# Designing an antibody against a cupin domain

The target is the (S)-ureidoglycine aminohydrolase cupin domain-containing protein of Candidatus Aquiluna sp. IMCC13023, or possibly one domain of it.

Target sequence: MNLYETDVTNITEIMAGPWKAIKVVDATPGETLEFSTDGEEHGVFVIEGSFVATIPDGSTFEFKKDMSMTLASGGAASVVAGPEGFKICQVTMRVD

The binder is an antibody Fv with a heavy chain (HC) and a light chain (LC).

Starting design: VH: EVKLEESGGGLVQPGRSMKLSCVASGFPLQNYAMNWVRQSPEKGLEWIAQIFIKHFDGETYYSDSVKGRFTISRDDSKSSVYLQMKNLRSEDMGIYYCTWDRIDGSNWGQGTSVTVSS VL: DVVMTQTPLSLPVSLGDQASISCRSSQSVQRSSGTDFLHWYLQKPGQSPKLLIHRASNRASGVPDRFSGSGSGTDFTLKISRVEAEDLGVYFCSQRNHYPPTFGGGTKLELK

Modelled complex:
């Protein structure tokens, strides 16, 4: 599936895996995105820009172009876009 | 509950200085980039300044209309953001909001009013 | 700066009416991802602005489905399918694709 050539918004309409969503997310500088997982996992690949993720214990991690972030079920992270914003590919998968 | 409370506005003469404060509660301010936005009858809503988190060196950005006169700063230990306004002009009059943005939402304080009058 | 132009400036309505507000930008607010960085806010009397619609068509949390946004590039529309008293106030569009972020001049939704 080419995300730039389809308007499918729910991957379960065309695929039978444990998929919930695959999408491109584009953020402007300083915008935040919250991840909180229950029964799902997230995989995030950074296409452009950067962000800082903060997990509940206060630890922070910077992610830049070509890096990936993963968040297992039961995890949480707060993400803030850097001064250039970011573009990411976000994959959400069911887990049992 | 997420809450932003601005203060420090009031009446000021042209050419004078004023410092606005914004106190945050209900979220860890140190993890968020923060903005000031003002609202006036003549110009409507205007973005004024942004300050980034410490990890991004606290980088600051300003609209051209205030650059060189206004300074945004933060004190994460006090959960506060500030706007130091120098050499105030009549066009700086308005309600000043501190804000931060989520991709799917935004948080604005109630605003603090700044009146510039001779 | 990207100029955001709203029409009408004032929109008198009766409760239960449909309402439509237009926003045009002087430059495209769409990025290569296809995302339109066009947002809608409502400011009720005596309150600060609150986000209604983000990225042209996505309702913010808690926003009733009678609100819908549409458009792309430079032309955008906010529709209210059935106006209620709590919807009265001033609506602003905003773009964040170009530095600096800019706002429209507002549309006042008021009872006739």
């Amino acid at each position: 599936m080419n995300l730039y050539e389809t308007d499918v918004t729910n991957i379960t309409e065309i695929m039978a895996g444990p998929w919930k969503a695959i999408k491109v997310v584009d953020a402007t500088p300083g915008e935040t995105l919250e991840f909180s997982t229950d029964g799902e996992e997230h995989g995030v690949f950074v296409i452009e820009g950067s962000f800082v993720a903060t997990i509940p214990d206060g630890s922070t991690f910077e992610f830049k172009k070509d890096m990936s972030m993963t968040l297992a079920s039961g995890g949480a992270a707060s993400v803030v876009a850097g001064p250039e914003g970011f573009k990411i590919c976000q994959v959400t998968m069911r887990v049992d | 509950e997420v809450k932003l409370e601005e203060s420090g506005g009031g009446l000021v003469q042209p050419g004078r200085s004023m410092k606005l404060s914004c106190v945050a509660s209900g979220f860890p301010l140190q993890n968020y980039a923060m903005n000031w936005v003002r609202q006036s009858p003549e110009k409507g809503l205007e973005w004024i300044a942004q300050i980034f988190i410490k990890h991004f060196d606290g980088e600051t950005y300003y609209s051209d209309s205030v650059k060189g006169r206004f300074t945004i700063s933060r004190d994460d230990s006090k959960s506060s953001v500030y706007l130091q306004m120098k050499n105030l002009r009549s066009e700086d009059m308005g309600i000043y909001y501190c804000t931060w943005d989520r991709i799917d939402g935004s948080n604005w304080g109630q605003g603090t009013s700044v009146t510039v009058s001779s | 700066d990207v100029v955001m132009t709203q029409t009408p400036l004032s929109l008198p309505v009766s409760l239960g009416d449909q309402a439509s507000i237009s926003c045009r930008s002087s430059q495209s607010v769409q990025r290569s991802s296809g995302t339109d960085f066009l947002h809608w806010y409502l400011q009720k009397p005596g309150q600060s602005p609150k986000l209604l619609i983000h990225r042209a068509s996505n309702r913010a949390s808690g926003v009733p489905d009678r609100f819908s946004g549409s458009g792309s590039g430079t032309d955008f529309t906010l529709k209210i399918s059935r106006v209620e008293a709590e919807d009265l106030g001033v609506y602003f569009c905003s773009q964040r694709n170009h530095y600096p972020p800019t706002f429209g001049g507002g549309t006042k939704l008021e009872l006739k």

The site spans the target's strands and loops from Val24 to Glu34 and from Ser78 to Lys87, plus strand residues Val52, Thr54 and Thr60. Binder residues always carry HC or LC, and unmarked residues are the target's. Numbering is sequential along each chain, not by an antibody scheme. All structures and outcomes here are computed predictions, not assay results.

## 1. LC p.Arg96Lys

What does LC p.Arg96Lys do in CDR-L3?

It is predicted to be harmless but brings no gain, so the starting design remains the incumbent. Arginine hydrogen-bonds to Thr28 and forms a salt bridge with Glu31, while the shorter lysine hardly reaches either. Those bonds seem dispensable, at least while the positive charge remains.

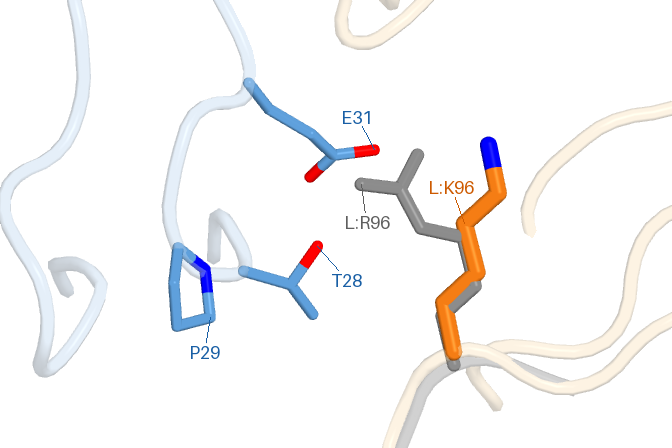
LC p.Arg96Lys is shown with the old side chain gray, the new one orange, and target Thr28, Pro29 and Glu31 blue. Dashes in these pictures mark polar contacts in a single prediction; the text goes by what most predictions agree on, which may be fewer bonds.

## 2. HC p.Asp101Ser

How does HC p.Asp101Ser fare in CDR-H3?

The modelled interface improves, and this mutant becomes the incumbent. Serine keeps the backbone-to-backbone hydrogen bond with Thr32. Elsewhere, HC Asn31 gains a bond to Thr32 and HC Gln50 loses one to Pro29. Shedding a negative charge plausibly suits a strand bearing Glu31 and Glu34.

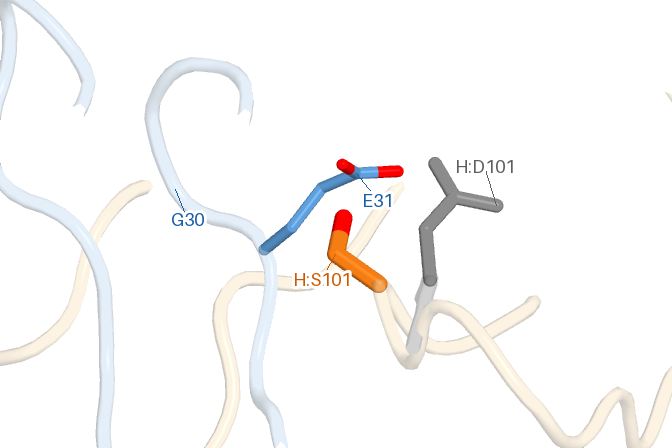
HC p.Asp101Ser appears beside target Gly30 and Glu31.

## 3. HC p.His55Gln, HC p.Arg102Lys, LC p.Phe37Ile

What follows from HC p.His55Gln in CDR-H2, HC p.Arg102Lys in CDR-H3 and LC p.Phe37Ile in CDR-L1?

The mutant outperforms the incumbent in silico, and all three edits carry forward. HC Gln55 still rests on Val52 and adds a hydrogen bond to Thr60. HC residue 102 shifts from Glu34 to Thr32, and the smaller LC Ile37 keeps Thr28 but releases Asp26 and Ala27. No single edit can take the credit.

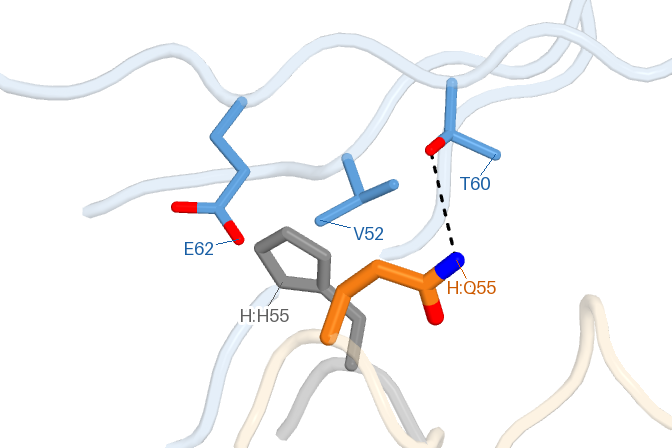
HC p.His55Gln is drawn with target Val52, Thr60 and Glu62.

## 4. HC p.Phe52Ile

What happens with HC p.Phe52Ile in CDR-H2?

The modelled interface deteriorates sharply, so the incumbent stays. Phenylalanine lies across Pro29, Gly30, Gly82 and Pro83, whereas isoleucine only grazes Gly30. Glycine exposes backbone and proline pairs well with aromatic rings, so this patch probably needs a broad, flat side chain.

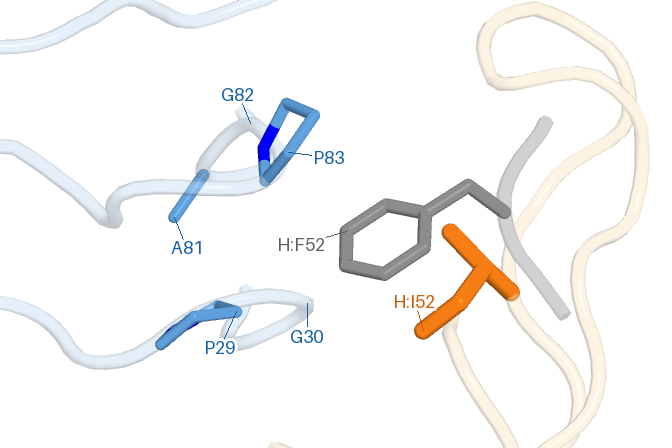
HC p.Phe52Ile is shown with target Pro29, Gly30, Gly82 and Pro83.

## 5. HC p.Phe56Leu, HC p.Lys102Ser, LC p.Arg31Lys

How do HC p.Phe56Leu in CDR-H2, HC p.Lys102Ser in CDR-H3 and LC p.Arg31Lys in CDR-L1 combine?

The mutant draws level in silico and is not adopted. HC Leu56 retains only Val52 from a patch that also includes Phe51 and Ala81 to Pro83. HC Ser102 still meets Thr32, and LC Lys31 touches Asp26 without arginine's salt bridge. The contacts do not explain why these losses are tolerated.

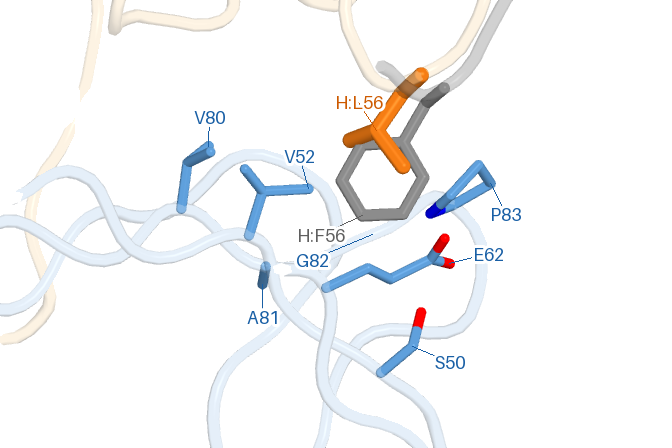
HC p.Phe56Leu appears with target Val52 and Val80 to Pro83.

## 6. HC p.Ala33Leu, LC p.Arg96Thr

What comes of HC p.Ala33Leu in CDR-H1 with LC p.Arg96Thr in CDR-L3?

The pair is predicted to be harmful and is dropped. Leucine, like alanine, contacts only Gly30, while HC Phe52 loses Gly82. Threonine gives up arginine's hydrogen bonds to Thr28 and Pro29 and its contact with Glu31. Crowding by leucine, the missing positive charge, or both could be responsible.

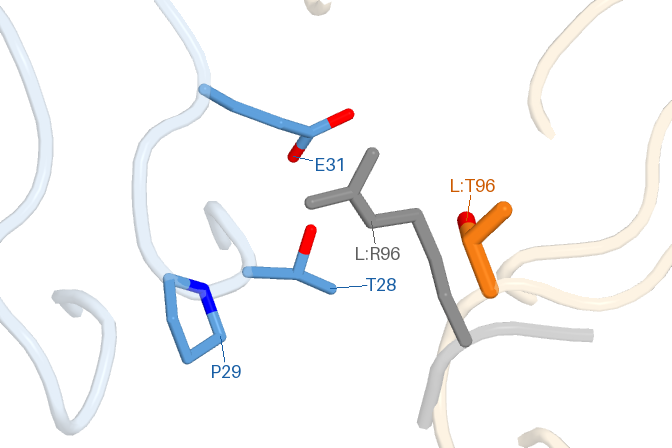
LC p.Arg96Thr is drawn beside target Thr28, Pro29 and Glu31.

## 7. HC p.Asn31Ile, HC p.Ala33Ile, HC p.Phe56Trp

Where do HC p.Asn31Ile and HC p.Ala33Ile in CDR-H1, plus HC p.Phe56Trp in CDR-H2, lead?

This mutant underperforms badly in silico and is discarded. HC Ile31 keeps Thr54, HC Ile33 adds Val80, and HC Trp56 trades Ala81 for Glu62. Meanwhile HC Phe52 loses Gly30, and hydrogen bonds to Pro29 and Thr60 disappear. The added bulk may displace its neighbours.

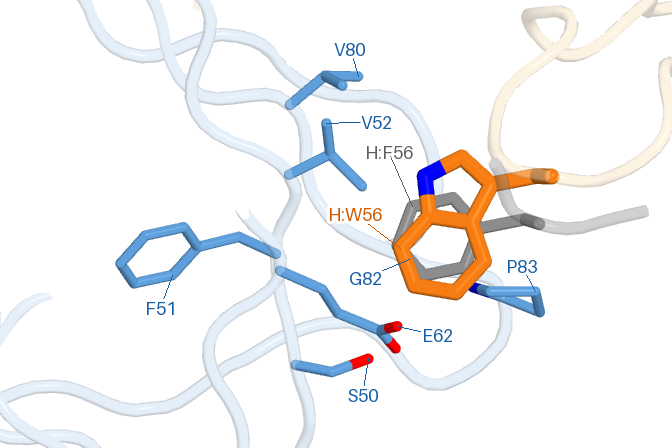
HC p.Phe56Trp is shown with target Phe51, Val52, Glu62, Gly82 and Pro83.

## 8. HC p.Phe52Trp, LC p.Tyr99Val

What is the effect of HC p.Phe52Trp in CDR-H2 with LC p.Tyr99Val in CDR-L3?

Together they are predicted to be helpful, and both enter the incumbent. Tryptophan covers the same proline and glycine patch as phenylalanine. LC Tyr99 only brushes Pro29, and valine makes no lasting contact. Nearby, HC Asn31 moves from Thr54 to Ser78 and bonds to Thr32, and HC Tyr32 settles against Glu34. The broader ring may fit better, but neither edit is tested alone.

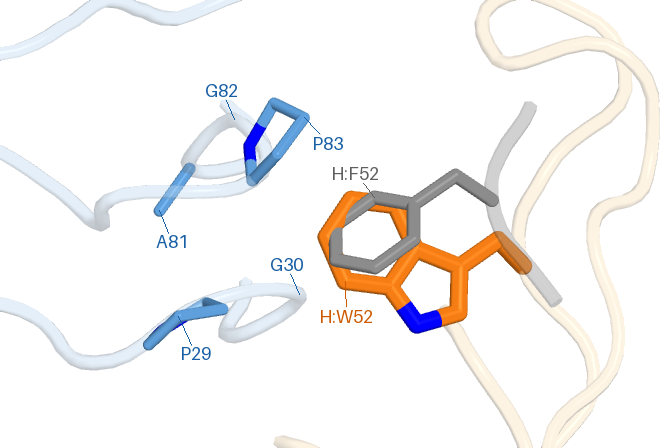
HC p.Phe52Trp appears with target Pro29, Gly30, Gly82 and Pro83.

## 9. HC p.Tyr32Phe, HC p.Lys102Pro

How does the design respond to HC p.Tyr32Phe in CDR-H1 and HC p.Lys102Pro in CDR-H3?

Its modelled interface deteriorates greatly, and neither edit is kept. Lacking tyrosine's hydroxyl, HC Phe32 loses the hydrogen bond to Glu34 and lies against Thr32 and Ser78. Proline, like lysine, scarcely meets the target, but neighbouring HC Ser101 loses its backbone bond with Thr32. Either loss could matter.

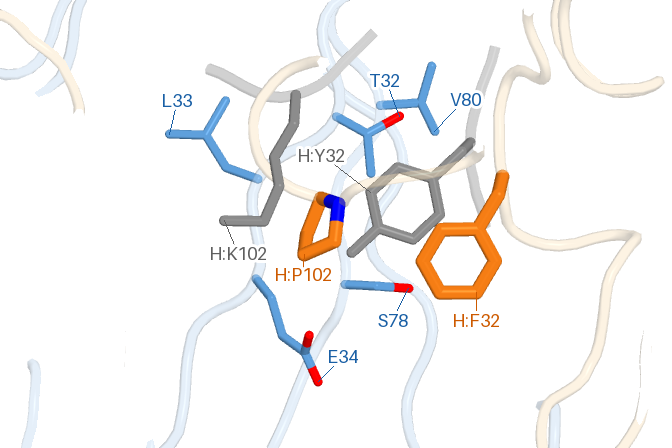
HC p.Tyr32Phe and HC p.Lys102Pro are drawn with target Thr32, Glu34 and Ser78.

## 10. HC p.Tyr32Lys, HC p.Ala33Leu, HC p.Ile53Met

What about HC p.Tyr32Lys and HC p.Ala33Leu in CDR-H1, with HC p.Ile53Met in CDR-H2?

The combination is predicted to be very harmful, leaving the incumbent in place. Despite its complementary charge, lysine loses tyrosine's hold on Glu34 and keeps only Thr32. HC Leu33 and HC Met53 stay on Gly30 and Val80, respectively. Losing Glu34 is a plausible cause, though leucine's bulk may contribute.

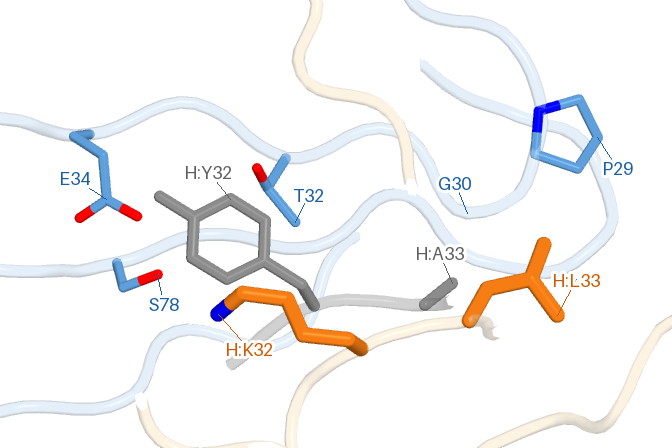
HC p.Tyr32Lys and HC p.Ala33Leu appear with target Gly30, Thr32 and Glu34.

## 11. HC p.Lys102Pro

What does HC p.Lys102Pro in CDR-H3 do alone?

The mutant underperforms by a wide margin in silico and is set aside. Neither side chain makes much contact, yet HC Ser101 again loses its backbone bond with Thr32. Proline restricts backbone geometry and probably bends the loop away from this pairing. That could account for mutant 9, leaving the cost of HC p.Tyr32Phe unknown.

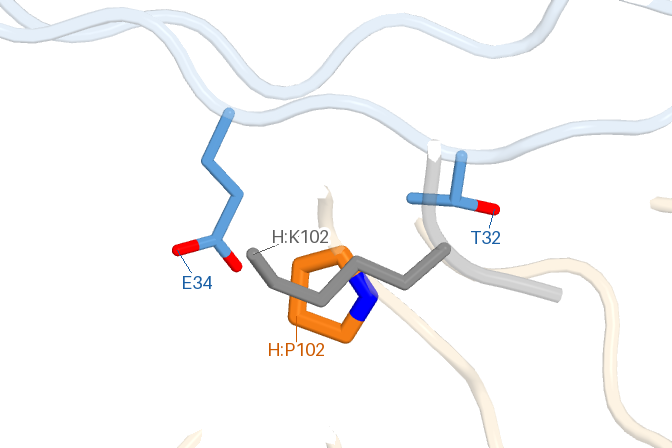
HC p.Lys102Pro is shown beside target Thr32 and Glu34.

## 12. HC p.Trp52His, HC p.Lys102Asn

How do HC p.Trp52His in CDR-H2 and HC p.Lys102Asn in CDR-H3 fare?

The modelled interface deteriorates, so the incumbent holds. Histidine hydrogen-bonds to the Ala81 backbone and keeps Gly82, but leaves Pro29, Gly30 and Pro83. Asparagine remains as peripheral as lysine. A new polar bond seemingly cannot replace the larger ring's coverage, although the edits are not separated.

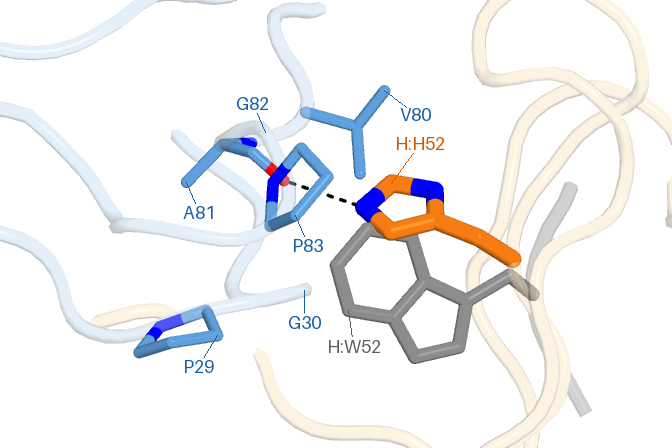
HC p.Trp52His is drawn with target Pro29, Gly30 and Val80 to Pro83.

## 13. HC p.Trp52Phe, LC p.Ser32Ala, LC p.Ser33Gly

What results from HC p.Trp52Phe in CDR-H2 with LC p.Ser32Ala and LC p.Ser33Gly in CDR-L1?

In silico, the mutant underperforms and goes no further. Phenylalanine touches the same residues as tryptophan, and LC Ala32 still bonds to Lys87, now through backbone. LC Gly33 loses serine's hydrogen bonds to Asp26. The smaller ring and the lost hydroxyls are both possible causes.

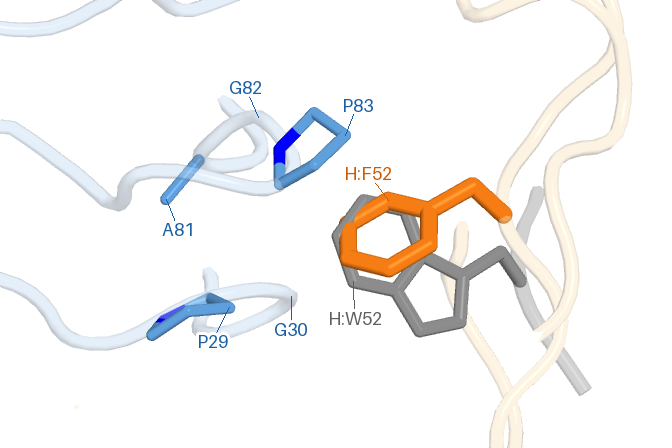
HC p.Trp52Phe appears beside target Pro29, Gly30, Gly82 and Pro83.

## 14. HC p.Tyr32Leu, HC p.Phe56Leu, LC p.Ser33Gln

What happens when HC p.Tyr32Leu in CDR-H1 joins HC p.Phe56Leu in CDR-H2 and LC p.Ser33Gln in CDR-L1?

The set is predicted to be strongly harmful and is rejected. HC Leu32 loses Glu34, and HC Leu56 loses Ala81 and Pro83. LC Gln33 leaves Asp26, which LC Thr35 picks up, while the LC Arg31 salt bridge and the bond to Lys87 vanish. Since mutant 5 tolerates HC Leu56, the other edits are likelier causes.

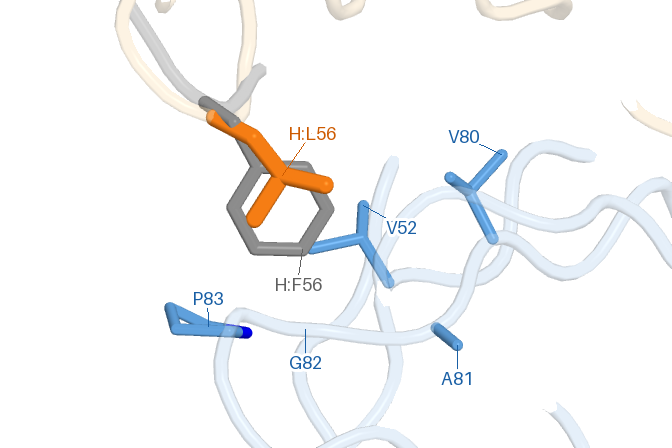
HC p.Phe56Leu is shown with target Val52 and Val80 to Pro83.

## 15. HC p.Trp52Val, LC p.Ile37His

Where do HC p.Trp52Val in CDR-H2 and LC p.Ile37His in CDR-L1 leave the design?

It underperforms severely in silico, and the incumbent is retained. Valine loses the whole proline and glycine patch. Histidine keeps Thr28 and adds a hydrogen bond to Asp26, but LC Arg31 loses its salt bridge there. The resemblance to mutant 4 suggests that the missing HC ring matters.

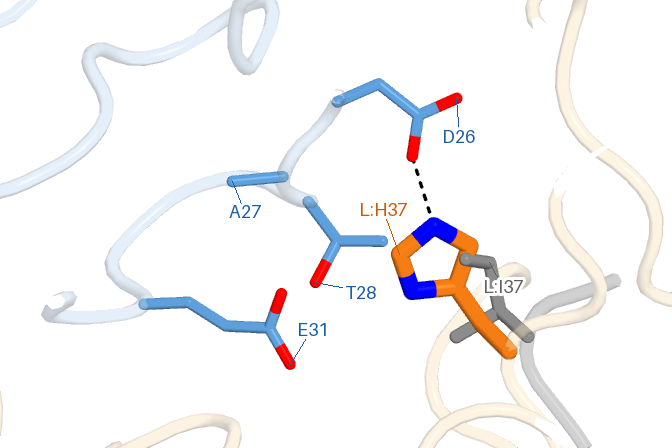
LC p.Ile37His is drawn with target Asp26, Ala27, Thr28 and Glu31.

## 16. HC p.Tyr32Val, LC p.Ile37Leu

What do HC p.Tyr32Val in CDR-H1 and LC p.Ile37Leu in CDR-L1 do together?

The modelled interface deteriorates steeply, and both are dropped. Leucine preserves the Thr28 contact, but the short valine loses Glu34 and only skims Thr32. Removing tyrosine is therefore the more plausible cause.

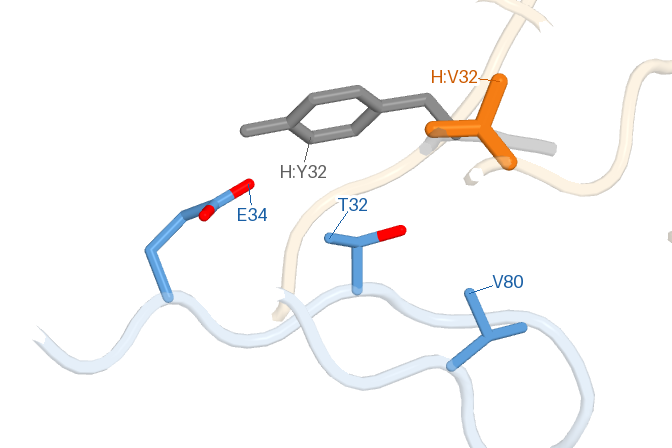
HC p.Tyr32Val appears with target Thr32, Glu34 and Val80.

## What the predictions favor

Mutant 8 is the overall best and far outperforms the start in silico. It carries HC p.Phe52Trp, HC p.His55Gln, HC p.Asp101Ser, HC p.Arg102Lys, LC p.Phe37Ile and LC p.Tyr99Val.

Final design: VH: EVKLEESGGGLVQPGRSMKLSCVASGFPLQNYAMNWVRQSPEKGLEWIAQIWIKQFDGETYYSDSVKGRFTISRDDSKSSVYLQMKNLRSEDMGIYYCTWSKIDGSNWGQGTSVTVSS VL: DVVMTQTPLSLPVSLGDQASISCRSSQSVQRSSGTDILHWYLQKPGQSPKLLIHRASNRASGVPDRFSGSGSGTDFTLKISRVEAEDLGVYFCSQRNHVPPTFGGGTKLELK

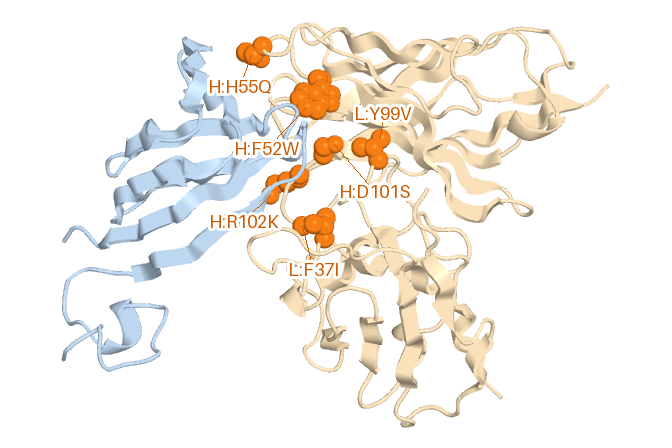
The final complex shows the target pale blue, the binder pale orange, and side chains that differ from the start as orange spheres.

The predictions favor a large aromatic at HC position 52, over Pro29, Gly30, Gly82 and Pro83, flanked by hydrophobic HC Ile53 and HC Phe56 near Val80. They favor neutral serine over aspartate at HC position 101, with HC Ser101 and HC Ile103 pairing with the Thr32 backbone. HC Tyr32, whose ring meets Thr32 while its hydroxyl can reach Glu34, appears worth keeping, though it is never edited alone.

Around Asp26, Thr28 and Glu31, the best model places polar or positive partners: LC Arg31, LC Ser33, LC Arg55 and LC Arg96. Lysine appears tolerable at LC positions 31 and 96.

The predictions most clearly discourage branched aliphatic residues at HC position 52 and proline at HC position 102. More tentatively, they argue against enlarging HC Ala33 or replacing LC Ser33.